Interviewer: What surface of the target does this nanobody cover?

Designer: The edge of a strand, the loop that follows it, and part of a lysine-bearing loop further along the chain. The target is a proteinase inhibitor I42 chagasin domain-containing protein from Aquimarina. Structures and outcomes alike are computed, with each effect judged by comparing predicted interfaces, and nothing is measured.

Interviewer: Here is the target: MKHIICIIFCILSLNTINAQDSTKVEAPKIITKLKLGQTLDFNSTSIKFLRVTEDSRCPSGVNCIWAGQAKLIIGIYENDTLKEEKELVFGVKGINPKRMEEVFTIDKKTIYGYTVSPYPKDKEKIAPENYYLELVVK

And the starting nanobody, numbered sequentially rather than by an antibody scheme: EVQLVESGGGLVQAGESLRLSCAASGSTVSFTIAGWYRQPPGKQREGVAAIRDNDVIGYAESVKGRFAISKANAKNTVYLQMNSLRPEDTAVYYCKVRRGIDGYWGQGTQVTVSS

Structure prediction before any mutation:
């Protein structure tokens, strides 16, 4: 009970587990969901999912020529001041390990954009407020 | 709202040609991607040809060398030239235009190729 509670409190701010010891479990990759318009804080730095600018991903139920891509803009803030807007591009089938988009690095940890969700379905539109960005910390 | 008007479909014999047009009415705004899809009888809708705003073009393998997509930006119109038509090209053809995250479909136009 006590060790589980401590892990939960720490994870809310970092979402990272890294194990280097032969007697510990392997460090899992942590995925955090950031909804459109939401902010994720890391001390004085924060990330905001500002907008989706393209979503041409091939809907499920359709045979497309191209797999398509999703483009979105992230704001990087320092002390609540916008320092940078960064475009993230997600191409093949929502996940591209070669194209995992780096967002920024803080305290020797790097935040990457993993994928943007939900994935489109034929004849269904994604309401802008339903988009979320999946992040990983390494 | 963007409205797409398709024209040029019809009944032709194998080996003949058709030219499809898709005009965006009520808007002069450029598109990110424009393309043609088709739905053969009893089959899933499939992409035929597409063109991006940077003029990159793609074709389905089954139509390469026979079909040609083009656009006239000043008219907000996308064309599909279909040559050497085959019975398996029989389908309802749909225009699709994308502007950012907004996608628009036409109502479809029937193309029937008889042997």
């Amino acid at each position: 009970m006590k060790h589980i509670i401590c892990i939960i409190f720490c994870i809310l701010s970092l979402n990272t587990i890294n194990a280097q010891d032969s007697t510990k479990v392997e460090a899992p990759k942590i995925i955090t969901k950031l909804k459109l318009g939401q902010t994720l804080d890391f001390n004085s730095t924060s990330i905001k999912f500002l907008r989706v600018t393209e979503d041409s991903r091939c809907p499920s139920g359709v045979n497309c020529i191209w797999a398509g891509q999703a483009k979105l803009i992230i704001g990087i803030y320092e002390n609540d001041t916008l320092k940078e807007e960064k475009e993230l591009v997600f191409g093949v089938k929502g996940i591209n390990p070669k194209r995992m988009e780096e967002v920024f690095t803080i305290d020797k940890k790097t935040i990457y954009g993993y994928t943007v969700s939900p994935y489109p379905k034929d004849k269904e539109k994604i309401a802008p407020e339903n988009y979320y960005l999946e992040l990983v910390v390494k | 709202e963007v409205q797409l008007v398709e024209s040029g479909g019809g009944l032709v014999q194998a080996g003949e040609s058709l030219r499809l047009s898709c005009a965006a009415s009520g808007s002069t705004v450029s598109f990110t991607i424009a393309g043609w899809y088709r739905q053969p009888p009893g089959k899933q809708r499939e992409g035929v040809a597409a063109i991006r705003d940077n003029d990159v073009i793609g074709y389905a393998e089954s139509v390469k060398g026979r079909f040609a997509i083009s656009k006239a930006n000043a008219k907000n119109t996308v064309y599909l030239q279909m040559n050497s038509l085959r019975p398996e090209d029989t389908a309802v053809y749909y225009c699709k235009v994308r502007r950012g995250i907004d996608g628009y479909w036409g109502q479809g136009t029937q193309v029937t190729v008889s042997s």

How do they meet?

Designer: The binder's framework residues Tyr37, Gln44, Arg45 and Gly47 hold target Gly61 to Asn63. In CDR2, Ala50 and Arg52 lie against target Trp66, while Arg98 and Ile101 in CDR3 cover the target's Val52 to Ser56 stretch.

Interviewer: The first round is p.Ala50Val/p.Gly58Asp, both in CDR2. What happens?

Designer: It is predicted to weaken binding, so the start remains the incumbent. Ala50 rests on target Trp66, and Gly58 grazes Ile65 and Trp66. The variant has no reliable pose, so crowding or an unwelcome charge beside these hydrophobic residues is only a guess.

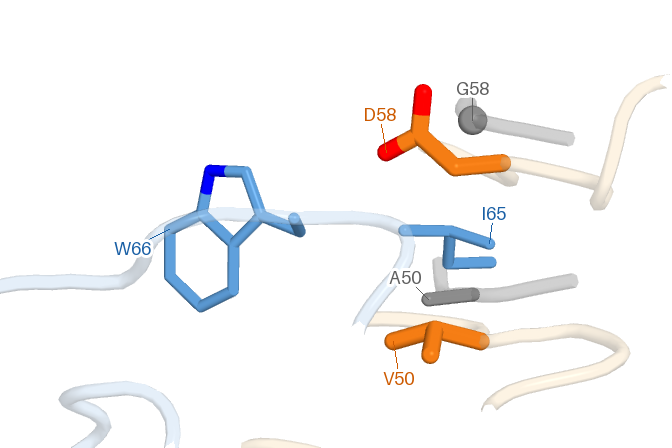
Mutations p.Ala50Val/p.Gly58Asp near target Ile65 and Trp66, with old side chains gray, new ones orange and target residues blue. In every panel, a dashed line is a polar contact in that particular model; some don't hold up in repeat predictions, and the text doesn't count them.

Interviewer: And p.Thr32Ser/p.Ile57Leu, in CDR1 and CDR2?

Designer: Predicted binding weakens sharply. Thr32 only brushes target Glu54, as Ile57 does Trp66, yet the pose becomes uncertain. Such light contacts don't explain the loss.

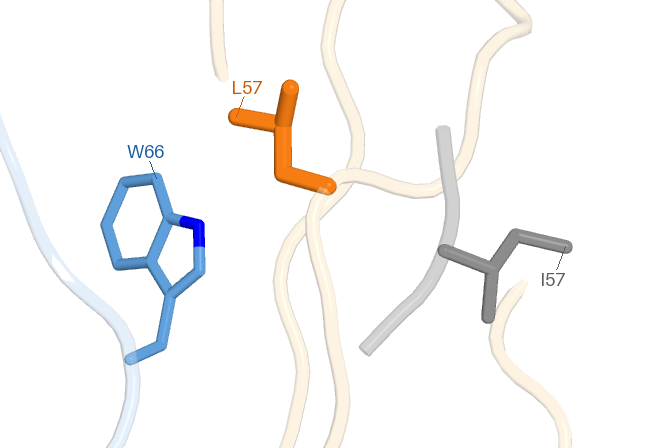
Mutation p.Ile57Leu beside target Trp66.

Interviewer: What about p.Arg52Trp/p.Gly103Asp?

Designer: This pair is predicted to weaken binding greatly. Arg52 forms a salt bridge with target Glu54, which tryptophan cannot do, and a rigid ring may fit poorly beside Trp66. Gly103, in CDR3, skims target Lys125. With no dependable pose, I can't separate their effects.

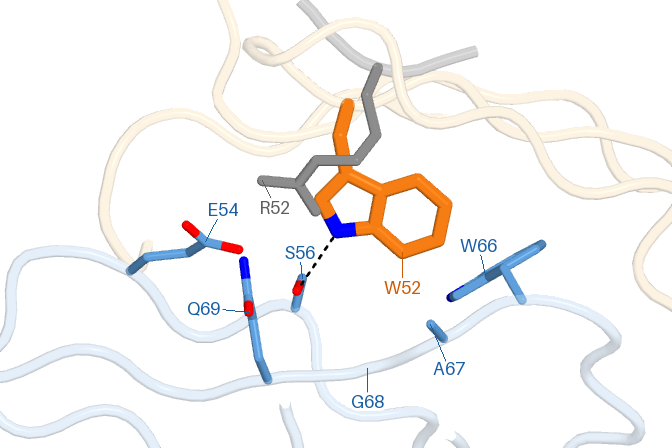
Mutation p.Arg52Trp among target Glu54, Ser56, Trp66 and Gln69.

Interviewer: Next comes p.Arg52Lys/p.Val56Glu, in CDR2.

Designer: It is predicted to strengthen binding and becomes the incumbent. Lys52 keeps the contact with target Trp66, giving up both the Glu54 salt bridge and arginine's closeness to the like-charged Lys71. Glu56 grazes Trp66 as valine did, and binder Arg45 now leans on target Lys123. The salt bridge appears dispensable, though either mutation could supply the gain.

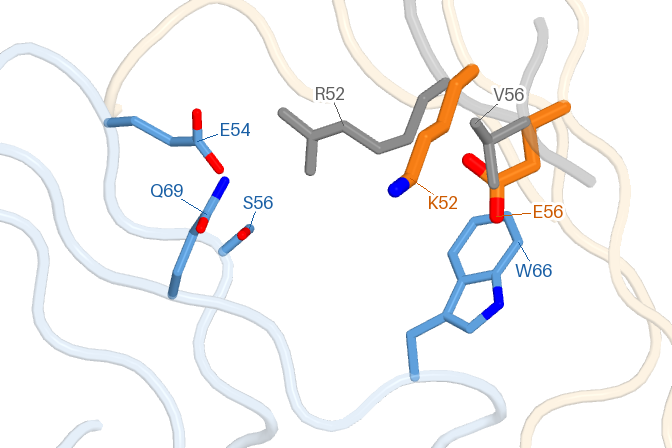
Mutations p.Arg52Lys/p.Val56Glu with target Glu54, Ser56, Trp66 and Gln69.

Interviewer: How does p.Gly58Gln/p.Tyr59Lys fare on that background?

Designer: Much weaker binding is predicted. Both original residues lightly touch target Ile65, and Gly58 also borders Trp66. Long polar side chains may suit that greasy patch poorly, but no trustworthy pose shows it.

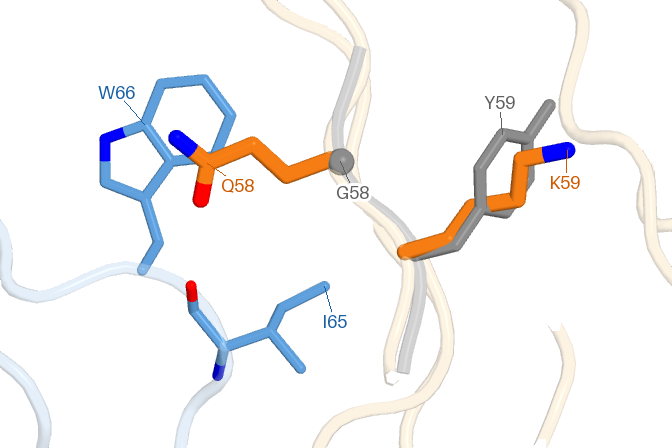
Mutations p.Gly58Gln/p.Tyr59Lys next to target Ile65 and Trp66.

Interviewer: Then p.Gly58Met/p.Tyr104Leu?

Designer: The prediction is a steep weakening, with no settled pose. Methionine is nonpolar, so polarity alone is unlikely to explain the results at 58. However, CDR3's Tyr104, which brushes target Lys125, changes too.

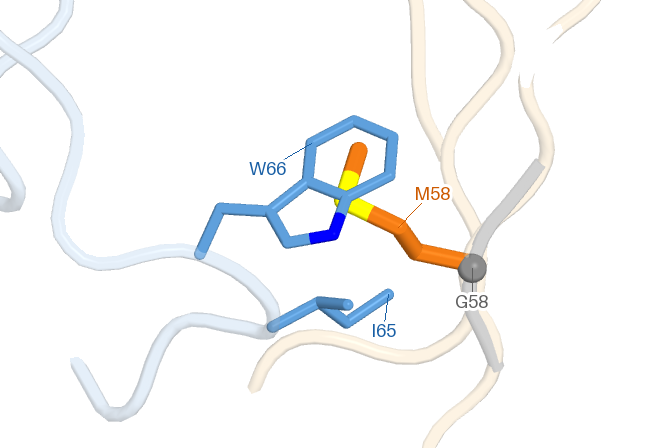
Mutation p.Gly58Met near target Ile65 and Trp66, with the variant laid onto the earlier design's pose.

Interviewer: What of p.Ile101Leu/p.Tyr104Ile, both in CDR3?

Designer: They are predicted to weaken binding severely. Ile101 sits against target Val52, Thr53 and Glu54, while Tyr104 is peripheral. Isoleucine's branching may fit that strand better than leucine's, but the pose is unresolved and neither mutation is tested alone.

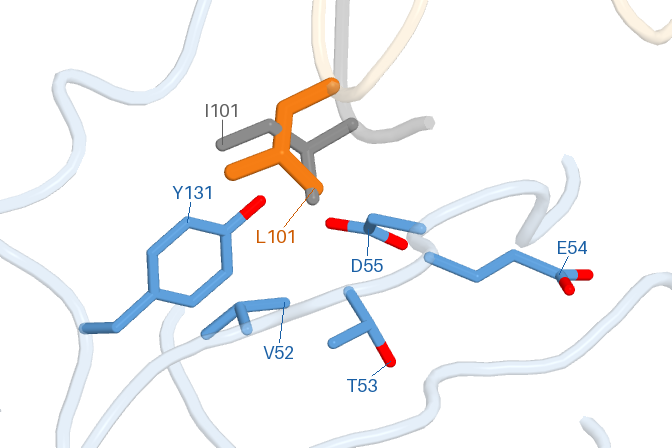
Mutation p.Ile101Leu facing target Val52 to Asp55 and Tyr131.

Interviewer: And p.Ile33Val/p.Gly58Asp?

Designer: Modelled binding falls a long way, and the pose is unreliable. Ile33, in CDR1, just reaches target Ser56 and Trp66, and valine is shorter. Asp58 now features in two weakened variants, which casts suspicion on it without isolating it.

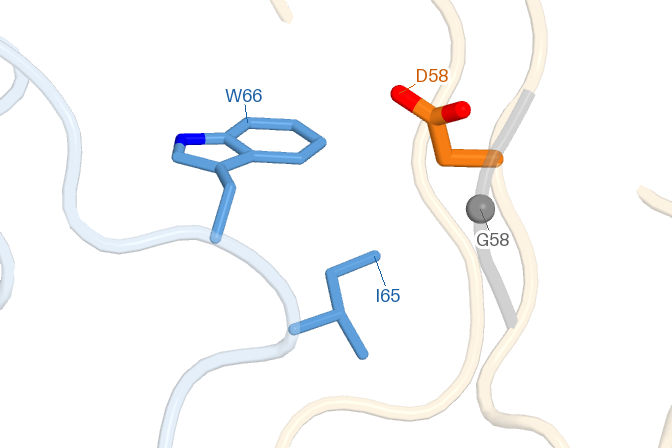
Mutation p.Gly58Asp alongside target Ile65 and Trp66.

Interviewer: What does p.Lys52Ser/p.Glu56Asp do?

Designer: Shortening both side chains is predicted to weaken binding. Ser52 hardly reaches target Trp66, where lysine lay against it, and Asp56 stays marginal. Binder Ile33 gains contact with the ring, apparently without compensating. I infer that lysine's flexible carbon chain is useful cover for Trp66.

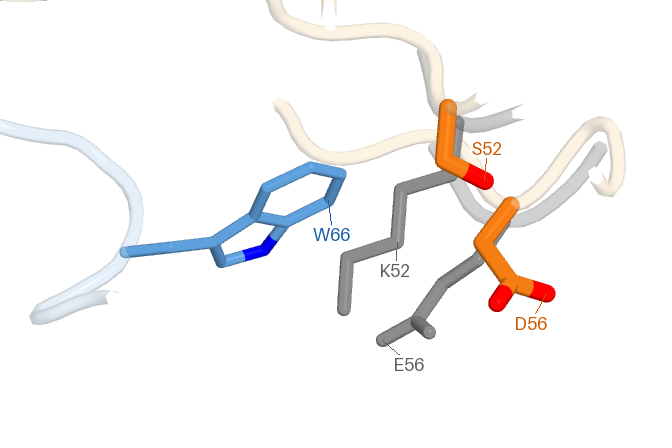
Mutations p.Lys52Ser/p.Glu56Asp around target Trp66.

Interviewer: Now p.Arg98Lys/p.Tyr104Thr, in CDR3.

Designer: Predicted binding is essentially unchanged, so the incumbent stays. Lys98 preserves arginine's hydrogen bond to the backbone of target Asp55 and its contact with Asp55 and Ser56. Thr104 loses touch with the target. Binder Gly100 gains a backbone hydrogen bond to target Asp55, while Ile101 leaves Thr53, perhaps an even trade.

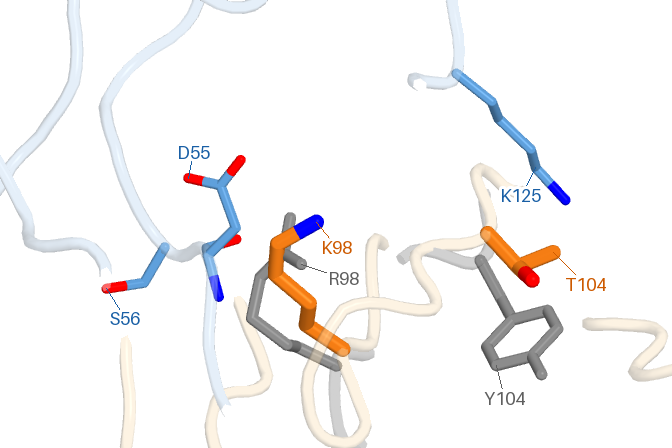
Mutations p.Arg98Lys/p.Tyr104Thr with target Asp55, Ser56 and Lys125.

Interviewer: How about p.Gly58Tyr/p.Arg98His?

Designer: Weaker binding is the prediction. His98 keeps the hydrogen bond to target Asp55 but rests only on Ser56. Tyr58 and binder Tyr37 meet target Trp66, Ala60 meets Ile65, and Gly100 bonds to target Asp55. However, Lys52 comes off Trp66 and Arg45 off Lys123. The new contacts may displace more useful ones.

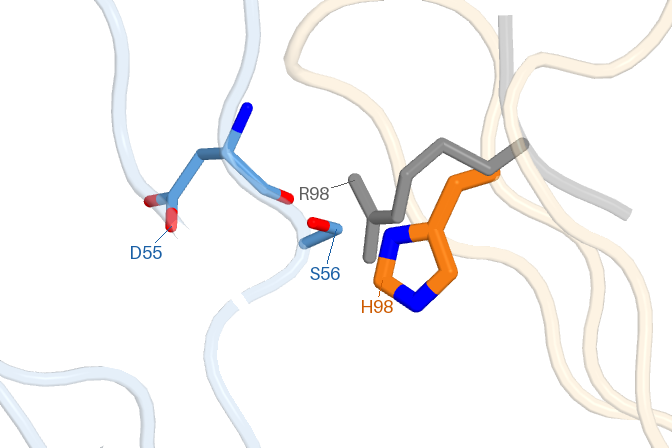
Mutation p.Arg98His beside target Asp55 and Ser56.

Interviewer: And p.Asp55Gly/p.Arg98Thr?

Designer: This round is predicted to strengthen binding, and both mutations join the incumbent. The binder's position 55, in CDR2, has no stable contact before or after. Thr98 drops the hydrogen bond to target Asp55 and keeps only Ser56. Meanwhile binder Thr32 settles on target Glu54, Ile33 on Trp66, and Tyr37 on Cys64. A smaller residue at 98 may let the surfaces close, or glycine may relax CDR2.

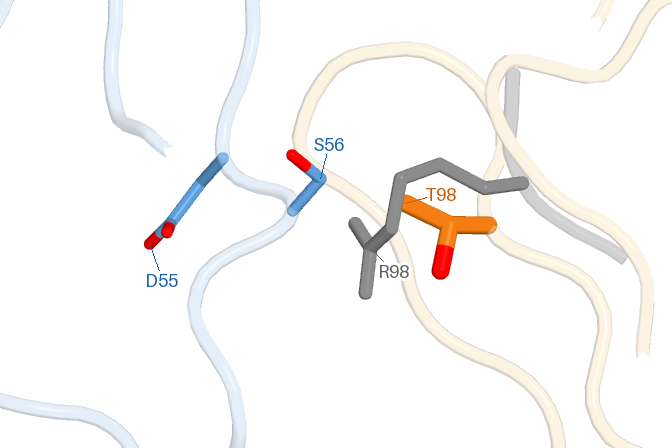
Mutation p.Arg98Thr by target Asp55 and Ser56.

Interviewer: What follows from p.Ile51Val/p.Gly58Phe, in CDR2?

Designer: Binding is expected to weaken. Val51 loses isoleucine's faint touch on target Trp66. Phe58 lies on that ring and binder Arg45 gains target Val62, but Lys52 leaves Trp66, Ala50 leaves Ile65, and Tyr37 leaves Cys64. As with tyrosine, an aromatic residue at 58 seems to compete with Lys52.

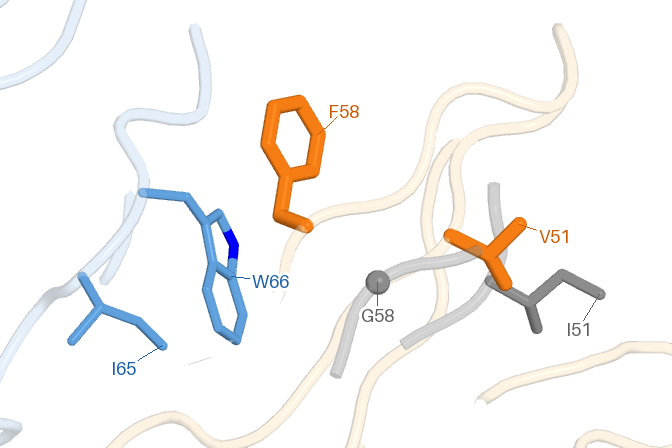
Mutations p.Ile51Val/p.Gly58Phe near target Ile65 and Trp66.

Interviewer: Then p.Gly103Asp/p.Tyr104Trp?

Designer: Predicted binding holds about level, and neither is kept. In the incumbent, Gly103's backbone hydrogen-bonds to target Lys125. Asp103 retains that bond and adds a salt bridge, while Trp104 remains peripheral. Binder Thr32 loses target Glu54 and Thr98 loses Ser56, possibly cancelling any benefit. Asp103 is tolerated here, which hints that Trp52 drove the third round's loss.

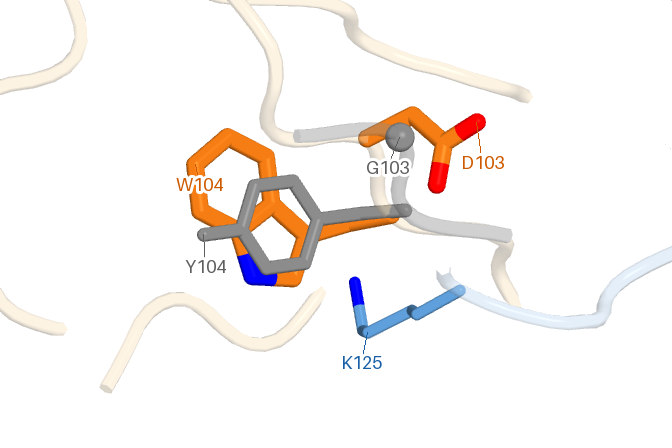
Mutations p.Gly103Asp/p.Tyr104Trp with target Lys125.

Interviewer: What about p.Asp53Gly/p.Gly103Ser?

Designer: The pair is predicted to strengthen binding and becomes the incumbent. Position 53, in CDR2, has no lasting target contact either way. Ser103 keeps the backbone bond to target Lys125, and Ile101 loses its contact with target Asp55. These contacts don't explain the gain, though a change in loop shape or charge might.

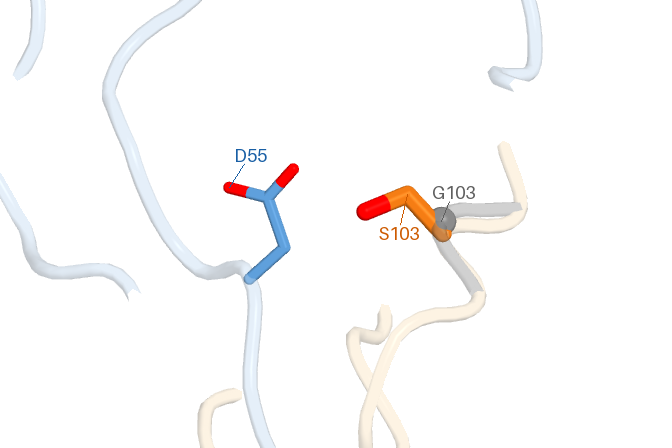
Mutation p.Gly103Ser shown with target Asp55.

Interviewer: Which design is best overall?

Designer: That last one, with a confident interface and far stronger predicted binding than the start. It carries p.Arg52Lys/p.Asp53Gly/p.Asp55Gly/p.Val56Glu/p.Arg98Thr/p.Gly103Ser.

Its sequence is: EVQLVESGGGLVQAGESLRLSCAASGSTVSFTIAGWYRQPPGKQREGVAAIKGNGEIGYAESVKGRFAISKANAKNTVYLQMNSLRPEDTAVYYCKVTRGIDSYWGQGTQVTVSS

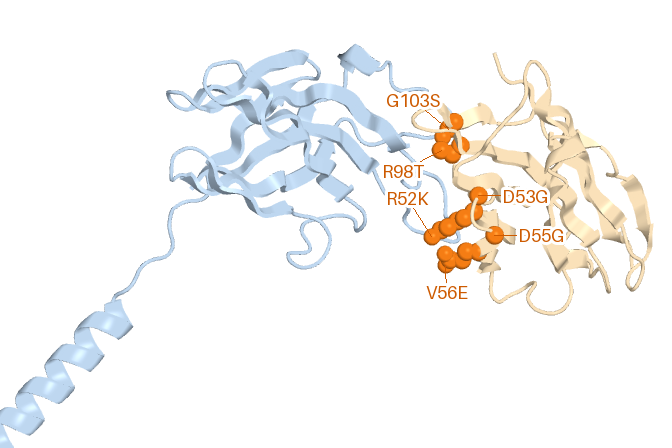
The whole final complex, target pale blue and binder pale orange, with side chains that differ from the start as orange spheres.

Interviewer: So what does this target want from a binder?

Designer: The predictions favor keeping the framework's grip on the loop. Tyr37 lies on target Val62 and Cys64, Gln44 hydrogen-bonds to Gly61, and Arg45 and Gly47 pair with Asn63's backbone. Arg45 also forms a salt bridge with target Asp122 and joins Trp105 against Lys123.

Around target Trp66, they favor compact nonpolar Ile33 and Ala50, with long, flexible Lys52 and Glu56. Along the strand and just beyond, they favor Thr32 on target Glu54, small Thr98 on Ser56, Gly100's backbone bonded to Asp55, and branched Ile101 across Val52 to Glu54 and Pro128. Ser103 offers its backbone to Lys125, and glycine suits the binder's non-contacting positions 53 and 55.

Since mutations come in pairs, individual preferences remain inferences. The predictions argue against replacing Gly58, putting tryptophan or serine at 52, or assuming that conservative swaps are safe. They also give little reason to chase salt bridges at the expense of close packing.